# Reshaping an antibody interface on ferredoxin CarAc

The surface of ferredoxin CarAc covered by this antibody Fv consisted mostly of loops, where acidic and basic side chains lay beside a patch of histidine, alanine, isoleucine and leucine. All structures and binding changes described here were computed, and none was checked by measurement.

Target sequence: MTIIQRSVWVNLMAERTALCQASSLEVGAMARFEVAGEDPLLLINDGGEFRLIDDDCTHAIASLSEGRLEGGVIFCPLHGGSFDIRTGKARSLPCKQTLRTHKVSVKDGVVYYEG

Starting antibody: VH: EVQLVQSGAEVKKPGASVKVSCKASGYKYTASWFYWVRQAPGQGLEWIGEIFPEDGDTNFNEKFKSRATLTVDTSTSTAYLELSSLRSEDTAVYYCARSNRLAYWGQGTLVTVSS VL: DIQMTQSPSSLSASVGDRVTITCKASQNIYTAVAWFQQKPGKAPKGLIYSTSLLQSGVPSRFSGSGSGTDFTLTISSLQPEDFATYYCQQHYDDEWTFGQGTKVEIK

In silico complex, binder last:
Amino acid sequence: MTIIQRSVWVNLMAERTALCQASSLEVGAMARFEVAGEDPLLLINDGGEFRLIDDDCTHAIASLSEGRLEGGVIFCPLHGGSFDIRTGKARSLPCKQTLRTHKVSVKDGVVYYEG
Amino acid sequence: EVQLVQSGAEVKKPGASVKVSCKASGYKYTASWFYWVRQAPGQGLEWIGEIFPEDGDTNFNEKFKSRATLTVDTSTSTAYLELSSLRSEDTAVYYCARSNRLAYWGQGTLVTVSS
Amino acid sequence: DIQMTQSPSSLSASVGDRVTITCKASQNIYTAVAWFQQKPGKAPKGLIYSTSLLQSGVPSRFSGSGSGTDFTLTISSLQPEDFATYYCQQHYDDEWTFGQGTKVEIK
């Protein structure tokens, strides 16, 4: 009994953070997530590949989840600036600073934030 | 946890300069702004400017642009505001803040300008 | 400069009251409003950004709404720890400005 409890505890300490079922986010859709200890994150289903970027725009205080996704480019809702969702690089002014990107994986149909 | 710790209170004469420091700990990213905001006694909040540690880029409130200098030392995660040509109306508590949505704030630094 | 005008400048309320604070921008700022709470002798604390998005750890009794020029912060059931001064802030242009503040006092 005590051995089982220790095994479960060790696994919890090594866990990645589950975000959602992969099937719950359709191709071309995006969803905002709050993960403890992190700034808000934006998950994007990019043609069957999941991308995870910061939800905070680097130009202005804005949520990219309220913006527009077009091809591989996310547009900030405020000023027409945009970012490449794969690299985080700014694509149009007034955005200049690179957007943070984060590692994500899919295991057994679940999308994980890898830290 | 994220903490921003600012330098101690300063007393200055008109015409002098002051340099306030803000050391961030527990925030693991360089790709996010440091913001500076001040509050005169009994008054509201006033934005001074911001600096992006990763590339050193800055934006300023035009009111302060000629007198304010923002710098950052990424090796120590410390941002600095220097304000020159001080006047009595510069007496205020000076705050730093972090993340692209002003999520984390320093404790404030009182700067008193008197002859 | 985009001016942010809060109303009321102060109000008195009891624990459990619904409190509404408004902020009016001098021009269209779309949804680019943040709200901050400040207690005496303390740094401001972020509550809401982009009109309605709660900062991490902020209780769900805080909510924001509005668009264009008229914005509202609502506290659905005021708690003892909510007696503070509240500031709105526009983050639409590069010259960020704050409202003058609304002091929420115990009745």

HC and LC mark the antibody's heavy and light chains, each numbered sequentially, and residues without either label belong to the target. Each design was made from, and compared with, the baseline, meaning the best design up to that point.

## The heavy-chain loops

HC Phe52Leu + HC Asp55Thr changed two CDR-H2 partners of target Gln97: a ring that lay against it and a carboxylate that hydrogen-bonded to it. Following these mutations, the complex was predicted to be far less stable. No reliable pose emerged, so contacts could not explain the loss.

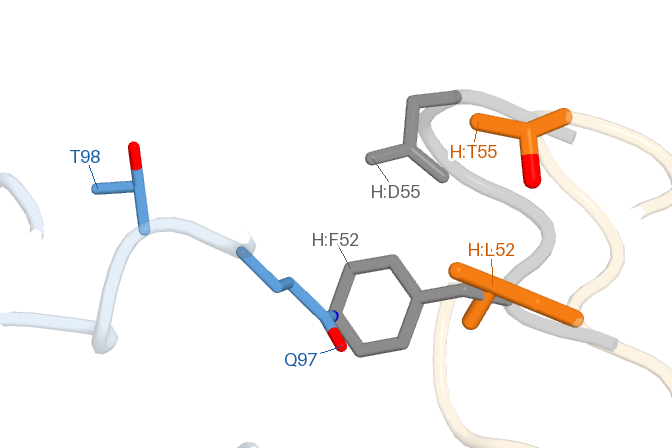
HC Phe52Leu + HC Asp55Thr near Gln97 and Thr98, with old side chains gray, new ones orange and target residues blue. Here and below, any dashes link polar atoms that lie close in one sampled model; the text counts only contacts that most of the models share.

HC Lys28Trp replaced a CDR-H1 lysine that formed a salt bridge with Glu38. This design was flagged as probably binding far more loosely than the baseline. The tryptophan found no lasting partner, HC Tyr29 left His102, and HC Ala31 lost its backbone hydrogen bond to Arg100. Beyond removing a charge, the bulky ring may have disturbed the loop.

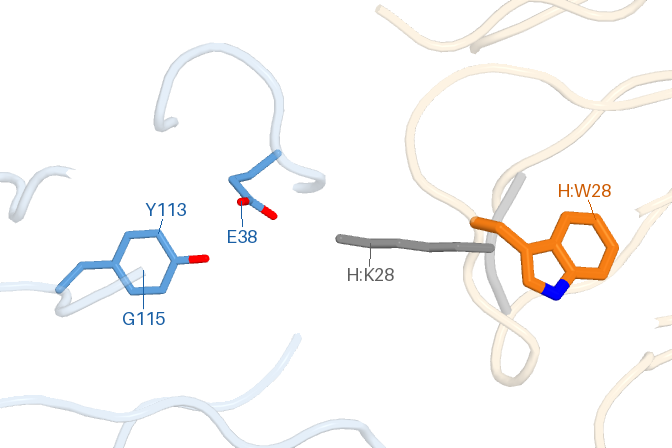
HC Lys28Trp with target Glu38, Tyr113 and Gly115.

HC Ala31Ser + HC Asn100Ile altered the alanine resting against target Arg100 and a CDR-H3 asparagine that touched Asp56 and hydrogen-bonded to the Cys57 backbone. The variant was predicted to associate more readily and became the baseline. The serine kept the alanine's contacts, while the isoleucine spread across Asp56, Thr58, His59 and Ala60. Broader packing plausibly outweighed the lost hydrogen bond, although this pair alone could not assign credit. Elsewhere, HC Tyr104 gained a hydrogen bond to Asp39, and the HC Lys28 salt bridge disappeared, suggesting it was dispensable.

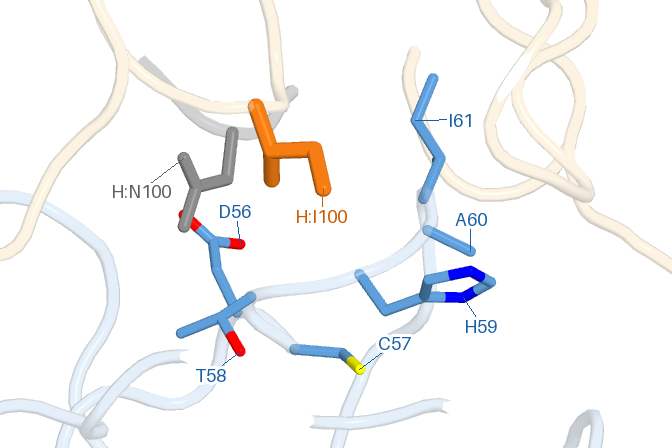
HC Asn100Ile beside the target loop from Asp56 to Ile61.

HC Phe52Tyr + HC Ile100Trp added a hydroxyl to the ring against Gln97 and enlarged the isoleucine lying along Asp56 and Thr58 to Ala60. Relative to the baseline, the pair strongly disfavored complex formation in the model. The pose was too uncertain to interpret, though tryptophan may have been too large for this site.

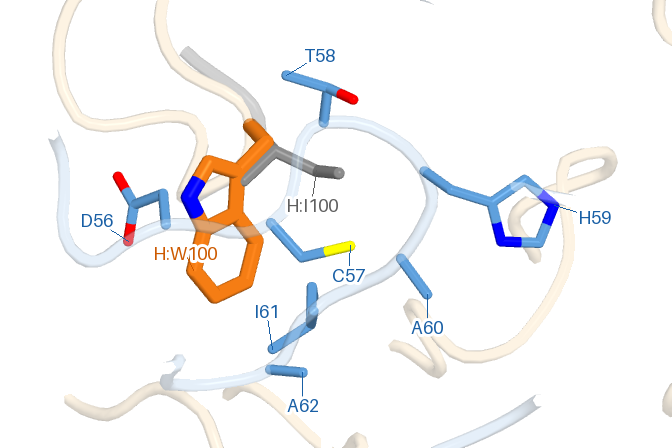
HC Ile100Trp laid onto the earlier design's pose, beside target Asp56 to Ala62.

## Around target Leu78 and Ile61

LC Tyr30Asp exchanged a CDR-L1 ring that leaned on Leu78 for a short acidic side chain. With it in place, the antibody was predicted to outbind the baseline, and the mutation was kept. The aspartate still touched Leu78, and LC Asp93 gained a hydrogen bond to His59. A carboxylate is no natural partner for leucine, so the benefit may have been indirect, with the smaller residue letting CDR-L3 settle against the target.

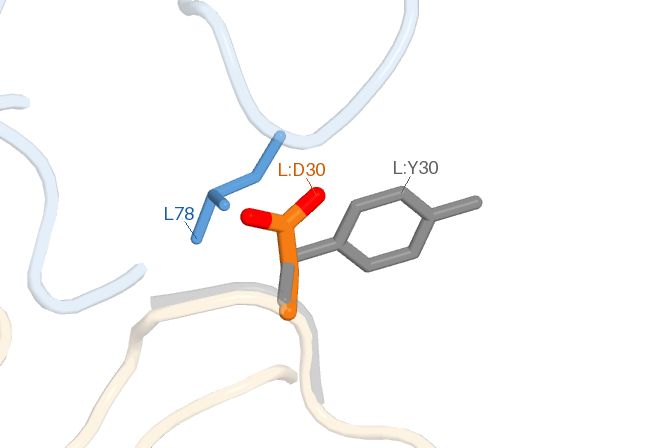
LC Tyr30Asp next to target Leu78.

LC Tyr49His + LC His91Thr changed a framework tyrosine hydrogen-bonded to Arg32 and a CDR-L3 histidine that contacted Ala60 and Ile61 and bonded to the backbones of His59 and Ile61. Next to the baseline, this variant was expected to bind much worse. It could not be placed with confidence; the shorter side chains perhaps fell short of their partners.

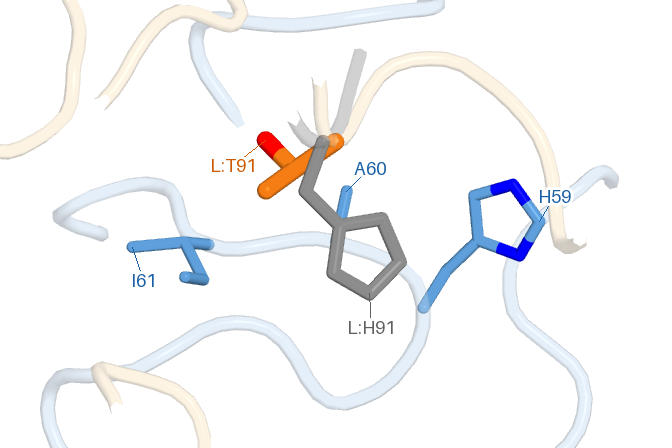
LC His91Thr with target His59, Ala60 and Ile61.

LC Ala34Val enlarged a residue that only grazed Ile61. Following this mutation, the modelled complex was less stable. Valine did pack against Ile61, but LC His91 lost contact with Ala60 and LC Asp93 lost its bond to His59. The extra bulk seemingly bought one contact by displacing others.

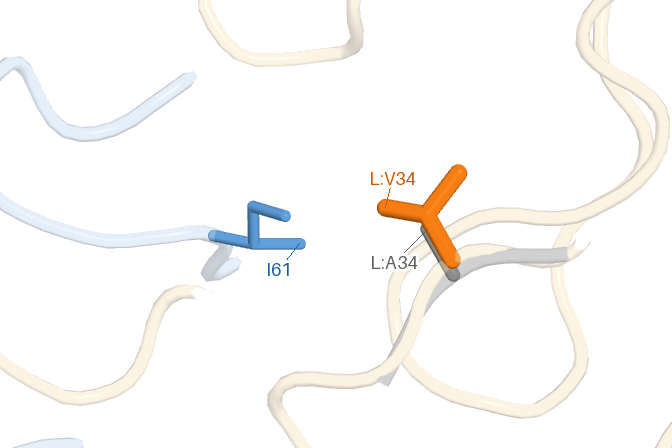
LC Ala34Val beside target Ile61.

HC Asp57Thr + LC Ala32Ile replaced an aspartate that paired with Lys96 and hydrogen-bonded to Gln97, along with an alanine just within reach of Ile61 and Leu78. The prediction flagged this design as much looser. Threonine kept the Gln97 bond but could not form the salt bridge. Isoleucine pressed against both hydrophobic residues, while LC His91 and LC Asp93 lost their hydrogen bonds to the target. Lost charge pairing, crowding or both could have been responsible.

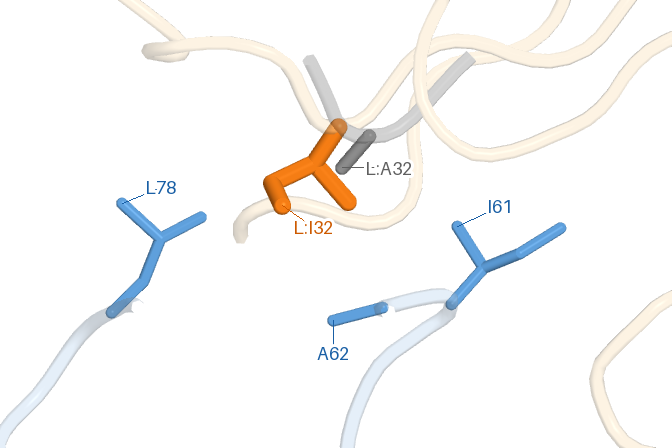
LC Ala32Ile with target Ile61, Ala62 and Leu78.

## CDR-H3 and the neighboring light-chain loops

HC Ile100Asn + LC Trp96Ser removed the isoleucine covering Asp56 and Thr58 to Ala60, and shrank a tryptophan that by then had no persistent target contact. Relative to the baseline, the pair was computed to disfavor binding. Asparagine recovered its Cys57 backbone bond but packed only against Asp56, and the serine found no steady partner. LC His91 also let go of His59 and Ala60. Reduced coverage of this target loop was a likely contributor.

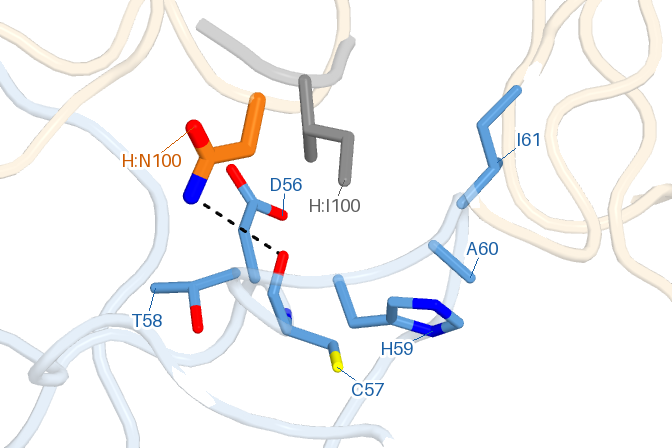
HC Ile100Asn along target Asp56 to Ile61.

LC Tyr49Lys + LC Ser50Leu changed the hydrogen-bond partner of Arg32 and a serine that brushed Ile61, Ala62 and Ser63. With both in place, the antibody fell far short of the baseline in predicted binding. No dependable pose was available to show why, although lysine near Arg32 could have introduced repulsion.

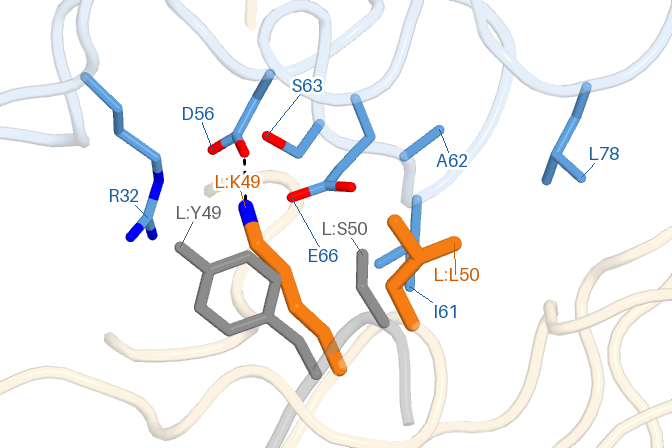
LC Tyr49Lys + LC Ser50Leu with target residues including Arg32, Ile61, Ala62 and Ser63.

LC Thr51Val + LC Trp96Ile put branched hydrophobic residues at positions in CDR-L2 and CDR-L3 that made no steady contact with the target. Next to the baseline, the variant was predicted to bind better, and both mutations were carried forward. Neither new residue engaged the target consistently, so the contacts left this gain unexplained.

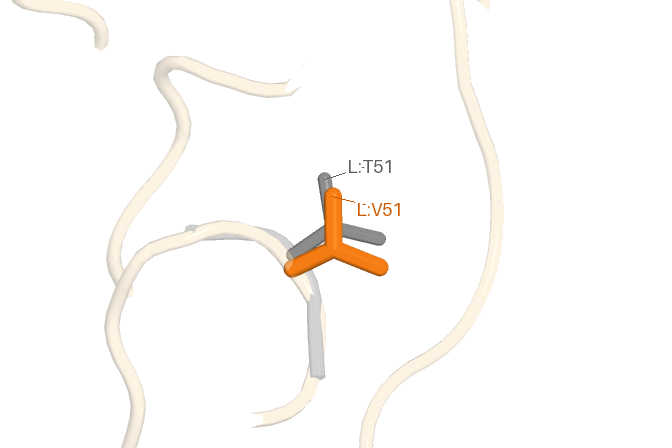
LC Thr51Val, with no target residue close enough to be drawn.

## From target Asp39 to the His59 loop

HC Tyr27Arg + LC Ala32Val replaced a tyrosine that lay against Asp39 and hydrogen-bonded to it and Arg100, plus the alanine skimming Ile61 and Leu78. Following these mutations, the computed complex was far less stable. Arginine made only glancing contact with Glu15 and Gly115, and HC Tyr29 left Arg100. Valine packed against Ile61 and Leu78 while LC His91 lost its His59 bond, as had happened with isoleucine there. Both a lost anchor and crowding may have contributed.

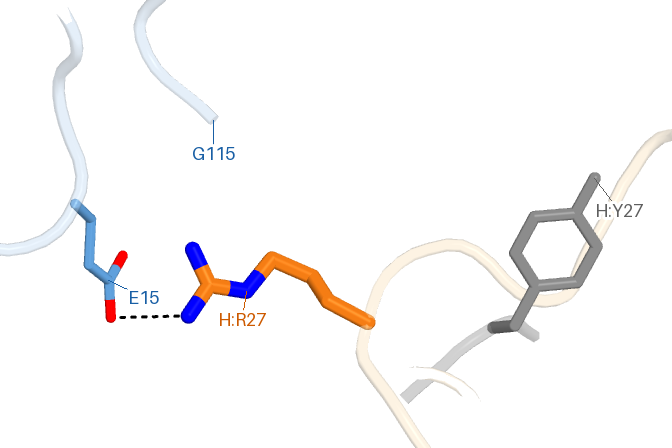
HC Tyr27Arg near target Glu15 and Gly115, with the old binder laid onto the new pose.

HC Ile100Asn, now on its own, replaced the isoleucine resting on Asp56 and Ala60. It was flagged as probably looser than the baseline. Asparagine hydrogen-bonded to the backbones of Cys57 and Ala60, but such bonds must repay the cost of stripping water from polar groups. This isolated reversal suggested that moderately sized nonpolar packing suited the loop better.

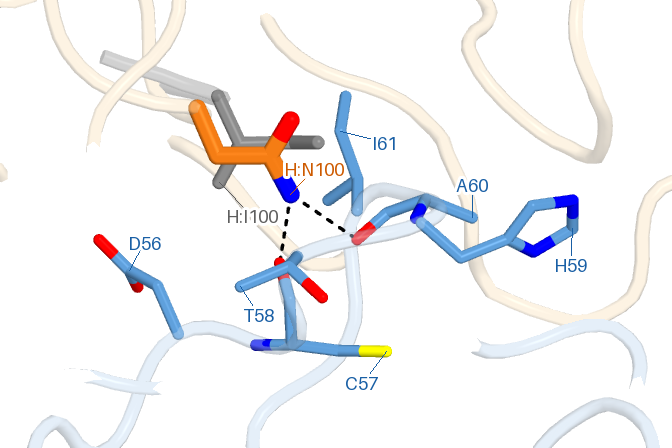
HC Ile100Asn with target residues including Asp56, Cys57 and Ala60.

## Aromatic contacts at Gln97, His79 and Arg32

HC Phe52Arg + LC Tyr92Asn removed the ring against Gln97 and another against Leu78 and His79. The variant was predicted to associate far less readily. Arginine still touched Gln97, and asparagine kept a backbone hydrogen bond to His79 and added another bond to it, but the tyrosine's packing was gone. HC Tyr27 and HC Ser31 lost hold of Arg100, and HC Trp33 switched its hydrogen bond from the Thr58 backbone to Gln97. Either missing ring could have mattered.

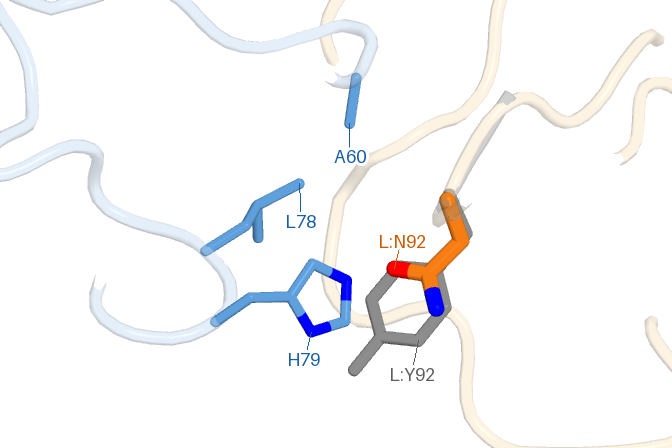
LC Tyr92Asn with target Ala60, Leu78 and His79.

HC Phe52Leu changed only the ring lying on Gln97. Relative to the baseline, it was predicted to disfavor complex formation strongly. Leucine still met Gln97, yet the same Arg100 contacts vanished and HC Trp33 again switched partners; a restored salt bridge between HC Lys28 and Glu38 did not compensate. The flat phenyl ring probably helped position the surrounding loops in a way that hydrophobicity alone could not.

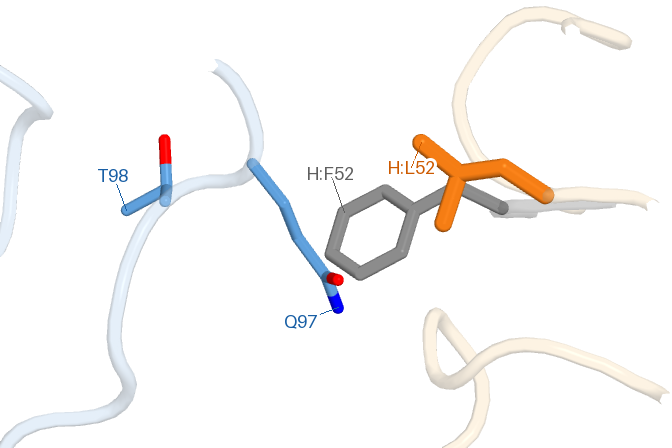
HC Phe52Leu beside target Gln97 and Thr98.

LC Tyr49Phe + LC Asp93Ile removed the groups that hydrogen-bonded to Arg32 and His59, respectively. With these mutations, the modelled antibody underperformed the baseline. Phenylalanine settled against Asp56 and Ile61, and isoleucine against His79. However, HC Arg101 lost its Asp39 salt bridge and came near the like-charged Arg32, while LC Tyr92 and LC Asp94 lost bonds to His79 and His59. The new packing apparently could not replace this polar network.

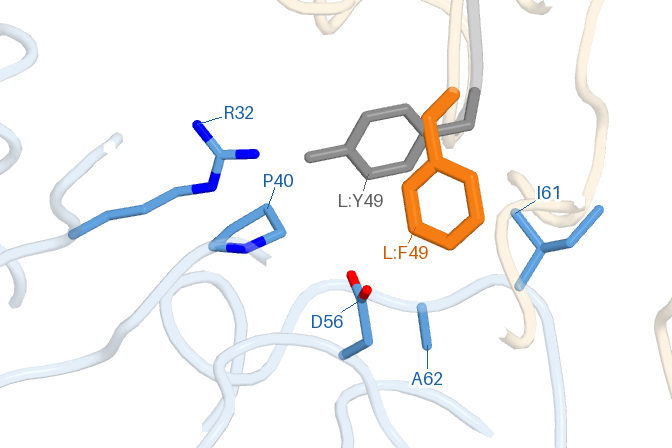
LC Tyr49Phe with target residues including Arg32, Asp56 and Ile61.

## The interface as a whole

The best design carried HC Ala31Ser + HC Asn100Ile + LC Tyr30Asp + LC Thr51Val + LC Trp96Ile. It had a confidently modelled interface and was predicted to bind far better than the starting antibody.

Final sequence: VH: EVQLVQSGAEVKKPGASVKVSCKASGYKYTSSWFYWVRQAPGQGLEWIGEIFPEDGDTNFNEKFKSRATLTVDTSTSTAYLELSSLRSEDTAVYYCARSIRLAYWGQGTLVTVSS VL: DIQMTQSPSSLSASVGDRVTITCKASQNIDTAVAWFQQKPGKAPKGLIYSVSLLQSGVPSRFSGSGSGTDFTLTISSLQPEDFATYYCQQHYDDEITFGQGTKVEIK

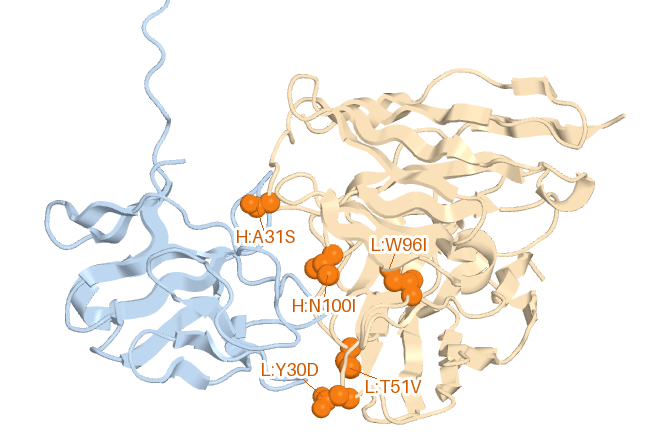
The final complex, with the target pale blue, the antibody pale orange and side chains that differ from the start as orange spheres.

The predictions most clearly favored phenylalanine at HC 52 against Gln97, isoleucine at HC 100 against Asp56 and Ala60, aspartate over tyrosine at LC 30, and a small residue at LC 34. Paired mutations gave less direct support for tyrosines at HC 27, LC 49 and LC 92, histidine at LC 91, and aspartates at HC 55, HC 57 and LC 93, which faced Gln97, Lys96 and His59. LC Val51 and LC Ile96 were favored together. HC Trp33 and HC Arg101, the latter paired with Asp39 and Asp56, also carried the interface but were never varied.

Overall, the predictions favored snug nonpolar packing on the His59 loop with the surrounding polar contacts intact. They argued against adding bulk beside Ile61 at LC 34 and probably LC 32, placing tryptophan at HC 28 and probably HC 100, and trading the light chain's hydrogen bonds for extra hydrophobic contact.